Client: The target is a DUF5615 domain-containing protein from Pseudomonadota, and the binder is a 66-residue minibinder.

Target sequence: MWHPFPNLSNDEIRDLEREFKKKARFLVDENMGNDVAILLRDFGYNAIFVSEAGLTGFSDESVFAYAWKDSRIILTHDSDFLNDKQFPFSRNPGVIVLPGAEGDGSLEHAFSDLLRIVAPYGNAHIGSKIVVTQDRVWTIRGFIKAEGRHIEKRVKLKRNGEASVWKPLAP

Starting binder: NSEEELEEFKAFMNALLDILFALLKALVKKAKSKEEKKEIQKIAFQAFFALFDAEDEFEKEIEEKQ

Modelled complex:
Amino acid sequence: MWHPFPNLSNDEIRDLEREFKKKARFLVDENMGNDVAILLRDFGYNAIFVSEAGLTGFSDESVFAYAWKDSRIILTHDSDFLNDKQFPFSRNPGVIVLPGAEGDGSLEHAFSDLLRIVAPYGNAHIGSKIVVTQDRVWTIRGFIKAEGRHIEKRVKLKRNGEASVWKPLAP
Amino acid sequence: NSEEELEEFKAFMNALLDILFALLKALVKKAKSKEEKKEIQKIAFQAFFALFDAEDEFEKEIEEKQ
């Protein structure tokens, strides 16, 4: 069931964005295009494209291992990174799977939402696996090593800037 | 001290990983077939995870001494 997400003031969002930009580093996968890395750098993020890492044409496993070593969140259209046996959470640098482009600039919509969904959770998205659907639903999976359990959160961001969080029915 | 030992070990492991990535890139560049490139990367991937596991094991041992 969808519930209203708490509104943050513009000052709170700006502070969270500043802290996230200090820590977040991105590796833009081959299927996203170099323009995504340029866009992120224009927004002030540390982002590189796979060719700048020397990984053009390399396997997803090589990209995943490099991203872990260089502490970079992978931005990709490839859902293969979501396979937890092949790409374990114990070595997960962070993965955001964005919807496939259909020629409408859906990437810009995803990045206009990024700060409102990611920034309130600080570093929680580093080491997560995130799927963004075309209807702007963010499914965030993580693993809490100290508790030995997986977590899952769903956030929906509407075009008017309002956000909702999915909560299962209480028993 | 244990913190200094862990930092020295991590620096050593990071240097090994840099060498391994440089070697991987060189070997893939020289490979003559798609199948050979895939096999090289499979072996390198196993080596990366083995080094990551060694780092975790050393860190666990240091934490247990505290």

Which site are we discussing?

Consultant: The target's helix and loop residues from Ala53 to Lys69, plus Arg91 in another loop. The starting binder, our first baseline, has no reliable placement on the target. All structures and changes in binding here come from computation, not measurement.

Client: How does p.Lys25Val, in the binder's first helix, fare?

Consultant: It comes out behind in the prediction. A long, positive side chain becomes short and nonpolar, but neither version docks convincingly, so contacts cannot explain why.

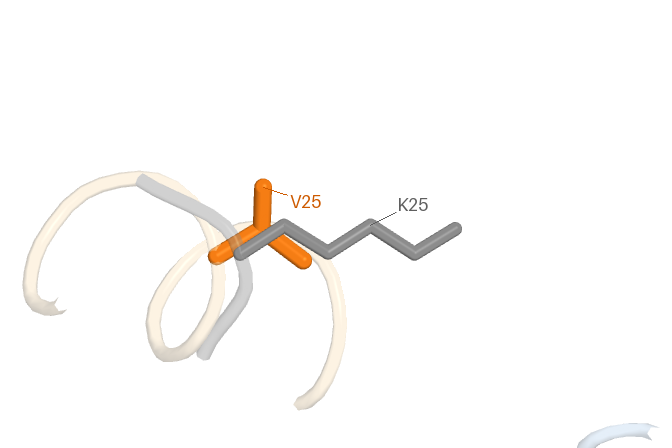
The p.Lys25Val replacement, old side chain gray and new orange, with the old binder overlaid on the new pose and no target residue (blue in other close-ups) near enough to draw. The close-ups each come from a single predicted structure, whose polar contacts are dashed; only those that persist from model to model count as bonds in the text.

Client: And p.Phe49Arg, in the second helix?

Consultant: The prediction puts it behind the baseline. Trading an aromatic ring for a positive charge leaves the placement unresolved.

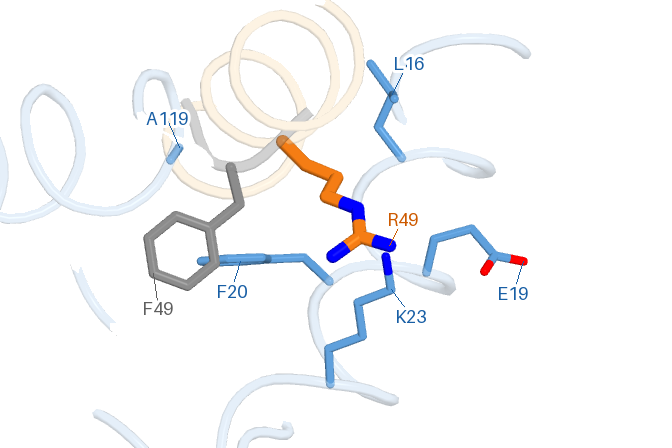
The p.Phe49Arg replacement near target Glu19, Phe20 and Lys23, with the old binder overlaid on the new pose.

Client: What about p.Phe21Met/p.Lys25Phe/p.Phe45Leu, across both helices?

Consultant: This mutant also comes out behind. It reshuffles hydrophobic bulk and removes a charge, without yielding a dependable interface to interpret.

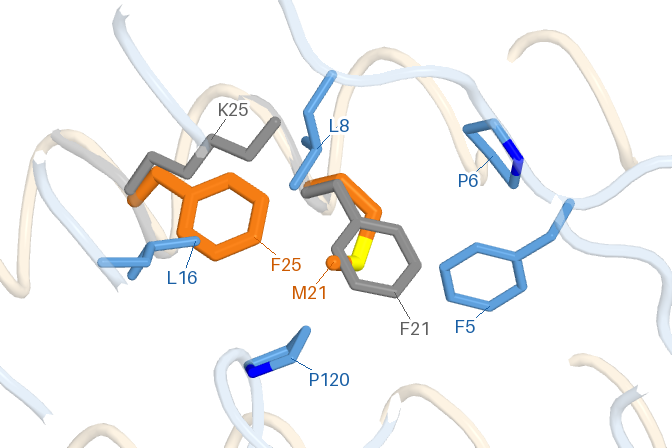
The p.Phe21Met/p.Lys25Phe replacements near target Phe5, Pro6 and Leu8, with the old binder overlaid on the new pose.

Client: And p.Phe21Met/p.Lys25Met, both in the first helix?

Consultant: Behind again in the prediction. With flexible methionines the docking remains uncertain, so I have no structural reason. The starting binder stays the baseline.

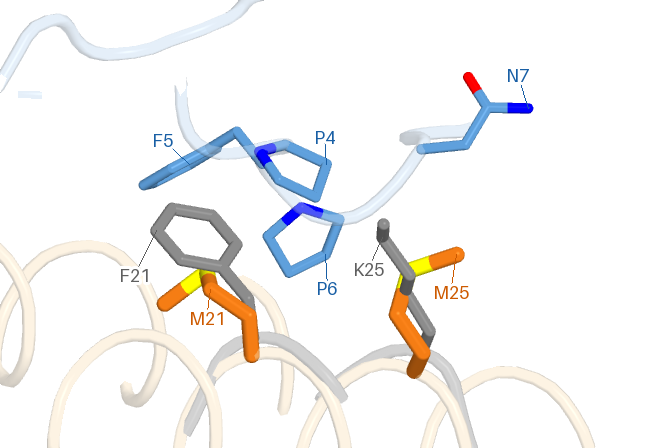
The p.Phe21Met/p.Lys25Met replacements near target Pro4, Phe5 and Pro6, with the old binder overlaid on the new pose.

Client: What happens with p.Asn14Asp/p.Phe45Val, one in each helix?

Consultant: It comes out far ahead in the prediction and becomes the baseline. The binder now has a defined position, with Val45 resting against target Glu61 and Asp14 grazing target Lys69. The smaller valine may let the helix approach, while aspartate may complement the lysine's charge. Neither replacement appears alone, so neither gets sole credit.

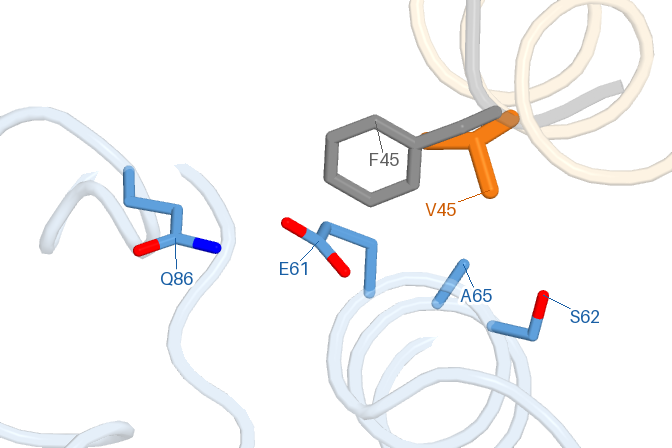
The p.Phe45Val replacement with target Glu61, Ser62 and Ala65.

Client: How about p.Asp18Trp/p.Gln41Tyr/p.Val45Arg, again spanning both helices?

Consultant: That falls far behind in the prediction. In the baseline, Asp18 forms a salt bridge with target Lys69, Val45 meets target Glu61, and Gln41 lies against target Phe58 while hydrogen bonding to Ser59 and Ser62. The mutant loses its reliable placement. Larger side chains may crowd the site and break those polar links, but their effects cannot be separated.

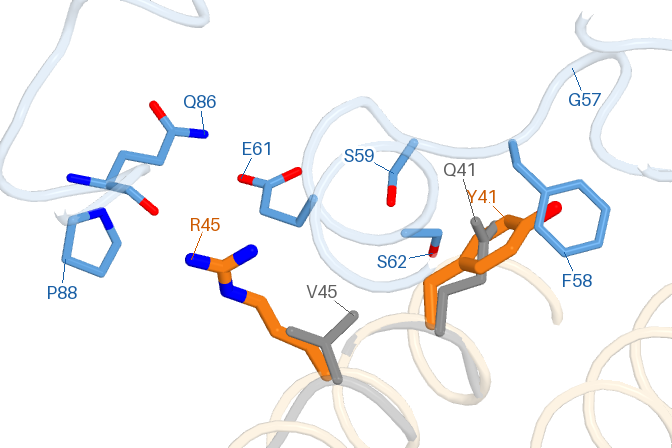
The p.Gln41Tyr/p.Val45Arg replacements overlaid on the baseline pose, with target Phe58, Ser59, Glu61 and Ser62.

Client: What does p.Phe52Trp do in the second helix?

Consultant: It comes out level, so the baseline stays. Binder Phe52 already sits against target Trp68, Lys69 and Arg91. The larger ring also reaches Ala65, so it seems to fit, without a clear predicted benefit.

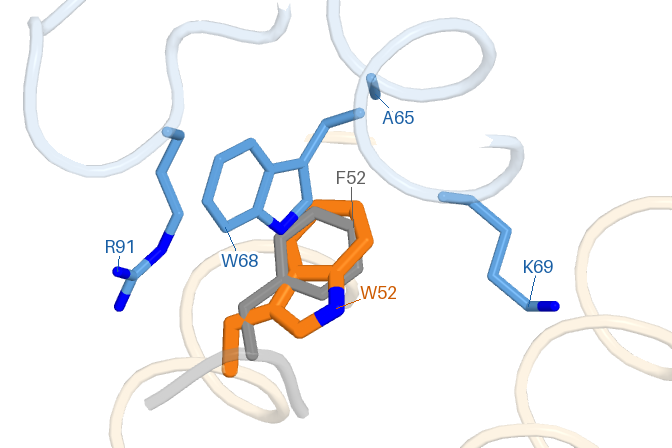
The p.Phe52Trp replacement with target Ala65, Trp68, Lys69 and Arg91.

Client: And p.Lys25Arg/p.Glu36Asp/p.Gln41Asp?

Consultant: The prediction places it behind. Arg25 keeps the hydrogen bond to target Ala53's backbone, and Asp41 keeps those to target Ser59 and Ser62, but both lose contact with target Phe58. Position 36, in the second helix, has no lasting contact either way. Elsewhere, target Arg91 exchanges binder Phe49 and Asp53 for Glu55, and binder Phe48 gains target Ser62. Less cover for Phe58, or a negative charge near target Glu61, could be the cost.

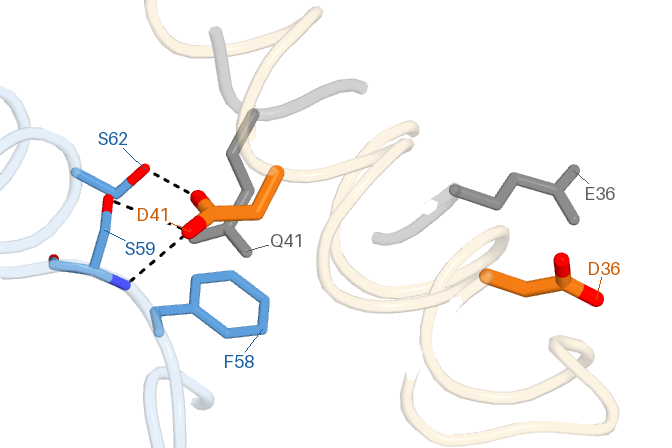
The p.Glu36Asp/p.Gln41Asp replacements with target Phe58, Ser59 and Ser62.

Client: What about p.Asp14Val/p.Phe48Tyr, one per helix?

Consultant: It comes out far behind in the prediction. Baseline Asp14 and Phe48 only brush target Lys69 and Ala65, respectively, yet the mutant no longer docks convincingly. Such light contacts explain little, though losing a charge or burying a hydroxyl might matter.

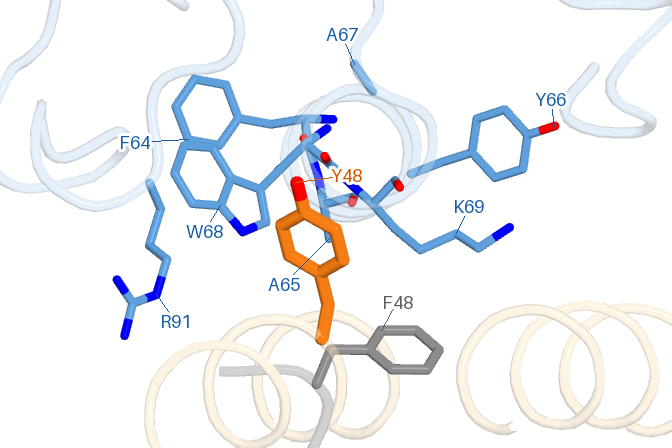
The p.Phe48Tyr replacement overlaid on the baseline pose, with target Phe64, Ala65 and Trp68.

Client: How does p.Ile43Lys/p.Phe49Asn/p.Phe52Trp fare, all in the second helix?

Consultant: It comes out ahead in the prediction, and all three replacements enter the baseline. Trp52 again adds target Ala65. Asn49 only skims target Arg91, where phenylalanine packs, and position 43 stays off the interface. Binder Lys25 also loses its contact with target Gly54. Since tryptophan alone is level, the gain may come from the more polar residues at 43 and 49, or from the combination; the contacts don't settle it.

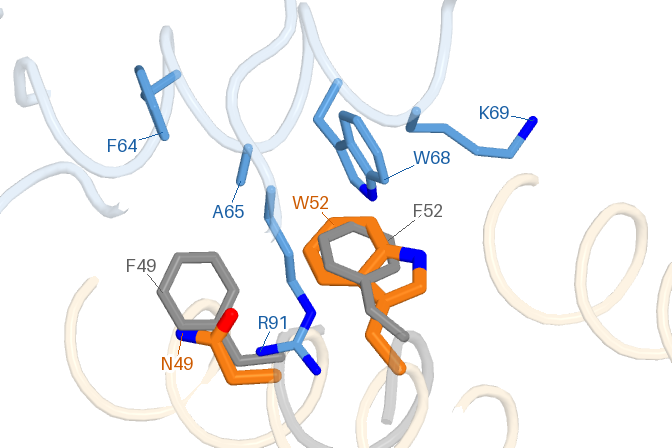
The p.Phe49Asn/p.Phe52Trp replacements with target Ala65, Trp68, Lys69 and Arg91.

Client: And p.Gln41Leu/p.Asp53Gln, in that same helix?

Consultant: This mutant lands far behind in the prediction, with no trustworthy placement. Leucine cannot make Gln41's hydrogen bonds to target Ser59 and Ser62, and neutral glutamine cannot keep Asp53's salt bridge with target Arg91. Either loss could be responsible.

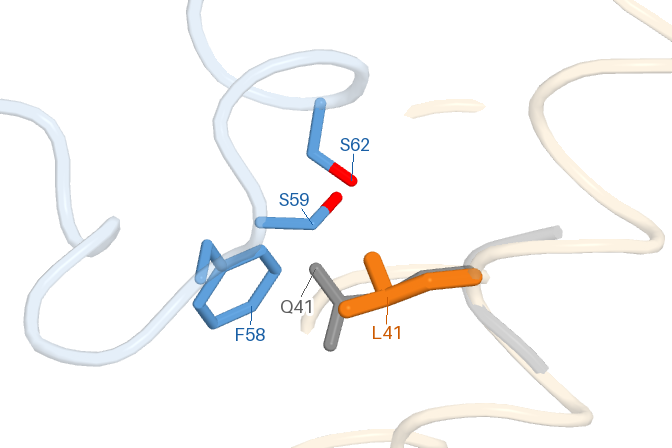
The p.Gln41Leu replacement overlaid on the baseline pose, with target Phe58, Ser59 and Ser62.

Client: What does p.Phe21Met do by itself?

Consultant: It comes out behind. From the first helix, Phe21 nestles against target Ala65, Tyr66 and Lys69, whereas methionine retains only Tyr66. A broad, rigid ring probably fills this surface better than a thin, flexible chain.

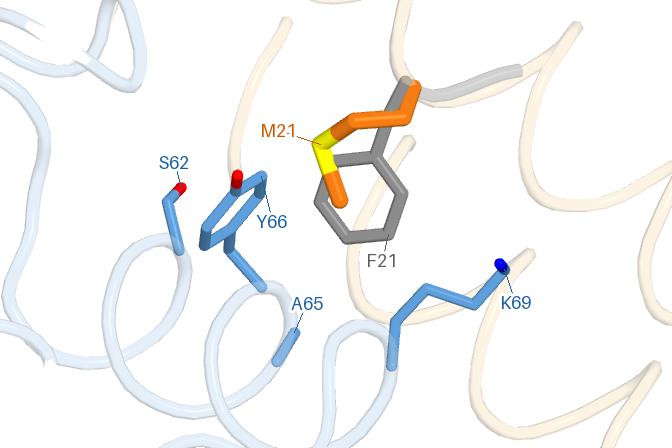
The p.Phe21Met replacement with target Ala65, Tyr66 and Lys69.

Client: And p.Gln41Asn?

Consultant: The prediction puts it ahead, making it the new baseline. Like glutamine, Asn41 touches target Phe58 and hydrogen bonds to Ser62 and the Ser59 backbone. It trades the bond to Ser59's side chain for packing there, and adds a bond to the Gly57 backbone. The shorter amide may seat the binder more snugly against this loop. Nearby, binder Phe21 and Lys25 gain target Phe58 as Val28 loses it, and Lys25 regains target Gly54.

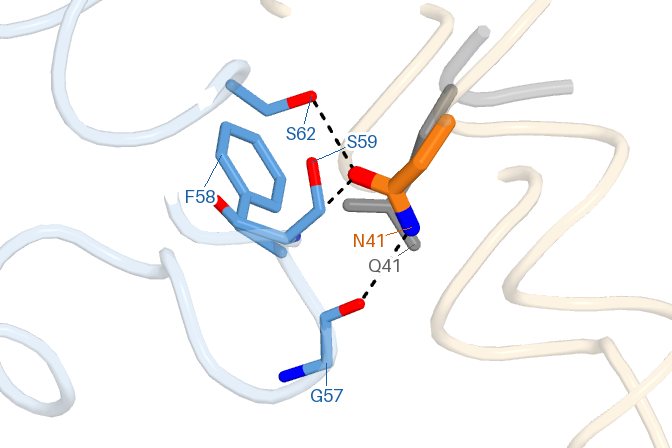
The p.Gln41Asn replacement with target Gly57, Phe58, Ser59 and Ser62.

Client: How about p.Lys25Thr?

Consultant: It ties with the baseline and is not kept. Lys25 hydrogen bonds to target Ala53's backbone and lies along Gly54 and Phe58. Threonine gives those up but bonds to the Gly54 backbone, which may compensate.

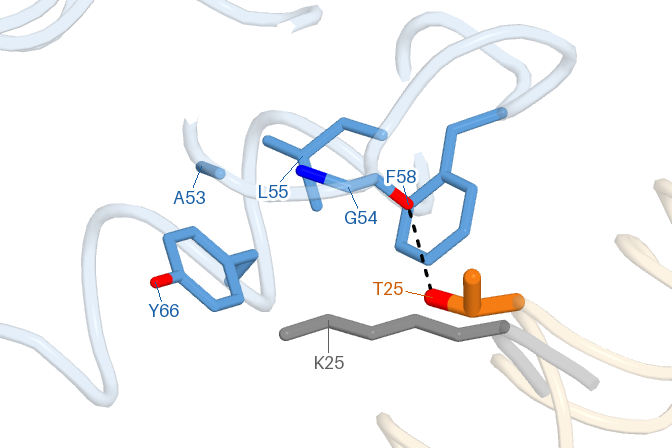
The p.Lys25Thr replacement with target Ala53, Gly54 and Phe58.

Client: What happens with p.Asn41Met?

Consultant: It comes out far behind in the prediction, and the docking becomes uncertain. Methionine cannot reproduce the amide's hydrogen bonds to target Gly57, Ser59 and Ser62. As a lone replacement, it suggests that a compact polar group here helps anchor the binder.

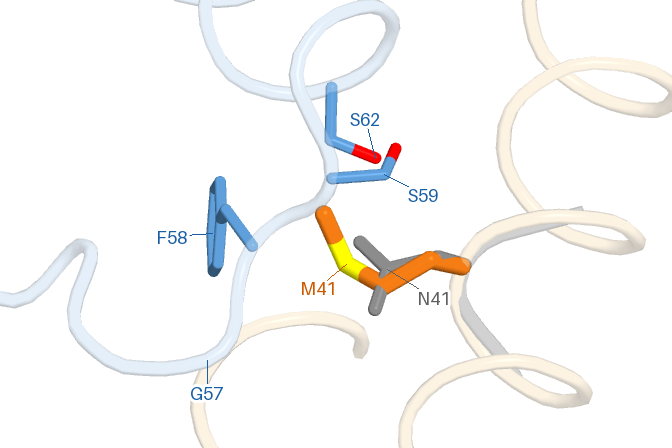
The p.Asn41Met replacement overlaid on the baseline pose, with target Gly57, Phe58, Ser59 and Ser62.

Client: And p.Lys25Arg/p.Ser33Gly?

Consultant: The prediction has it about even, so the baseline stands. Arg25 keeps lysine's contacts and adds a hydrogen bond to target Gly54's backbone, to no evident advantage. Position 33, in the binder's loop, makes no persistent target contact as either residue.

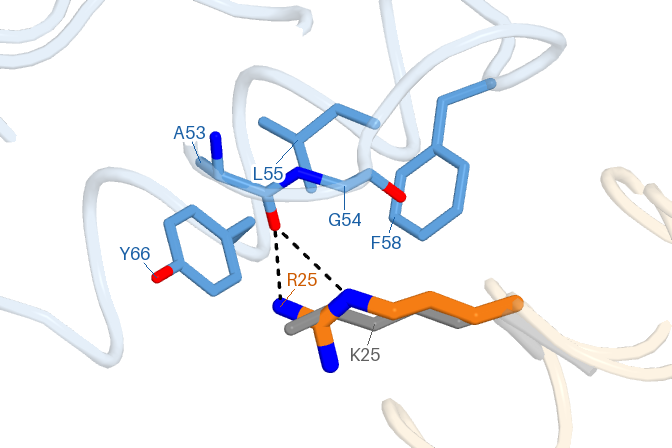
The p.Lys25Arg replacement with target Ala53, Gly54 and Phe58.

Client: What about p.Asp14Asn/p.Asn49Glu/p.Trp52Phe?

Consultant: It drops far behind in the prediction. In this baseline, Asp14 forms a salt bridge with target Lys69, and Asn49 hydrogen bonds to target Arg91. In the mutant, Asn14 hardly reaches Lys69, Glu49 has no stable partner, and Phe52 lacks tryptophan's contact with Lys69. Target Ser62 also swaps binder Val45 for Phe48. A looser hold on Lys69 is a plausible cause, though no single replacement can be blamed.

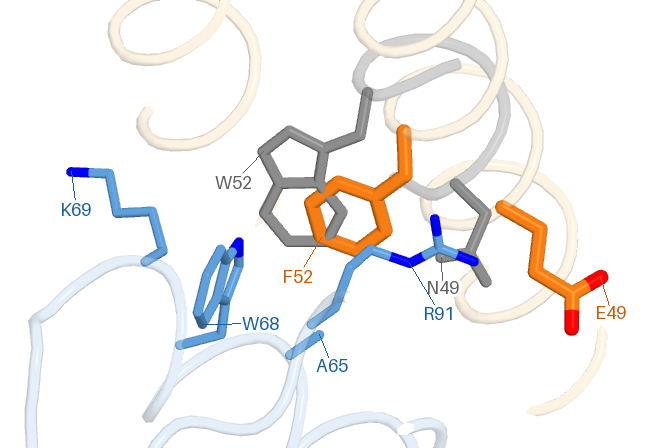
The p.Asn49Glu/p.Trp52Phe replacements with target Ala65, Trp68, Lys69 and Arg91.

Client: Which design is best overall?

Consultant: The one carrying p.Asn14Asp/p.Gln41Asn/p.Ile43Lys/p.Phe45Val/p.Phe49Asn/p.Phe52Trp. It comes out far ahead of the start in the prediction, with a confidently modelled interface.

Final binder: NSEEELEEFKAFMDALLDILFALLKALVKKAKSKEEKKEINKKAVQAFNALWDAEDEFEKEIEEKQ

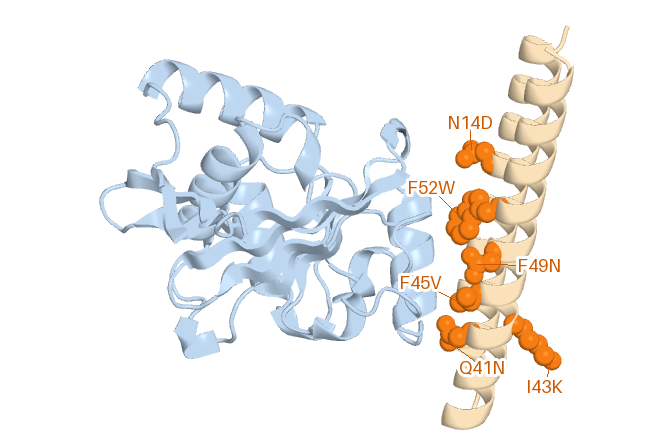
The whole final complex, with the target pale blue, the binder pale orange and side chains that differ from the start as orange spheres.

Client: So what does this target want from a binder?

Consultant: The predictions favor a short amide at binder position 41, hydrogen bonding to target Gly57, Ser59 and Ser62. They favor an aromatic ring at 21, against target Phe58, Ala65, Tyr66 and Lys69, with Phe48 and Trp52 extending the packing along the target's helix. Acidic side chains meet the target's positive charges: Asp14 and Asp18 pair with Lys69, and Asp53 and Asp56 with Arg91. Small Val45 and neutral Asn49 complete the favored face, although support for them, and for the acids, rests on modelled contacts and combined replacements. Position 25 is more tolerant, accepting lysine, arginine or threonine once the binder is seated.

The predictions argue most directly against methionine at 41 or 21. Less certainly, they disfavor leucine, tyrosine or aspartate at 41, bulky residues at 45, tyrosine at 48, glutamate at 49, and removing the acids that face target Lys69 and Arg91.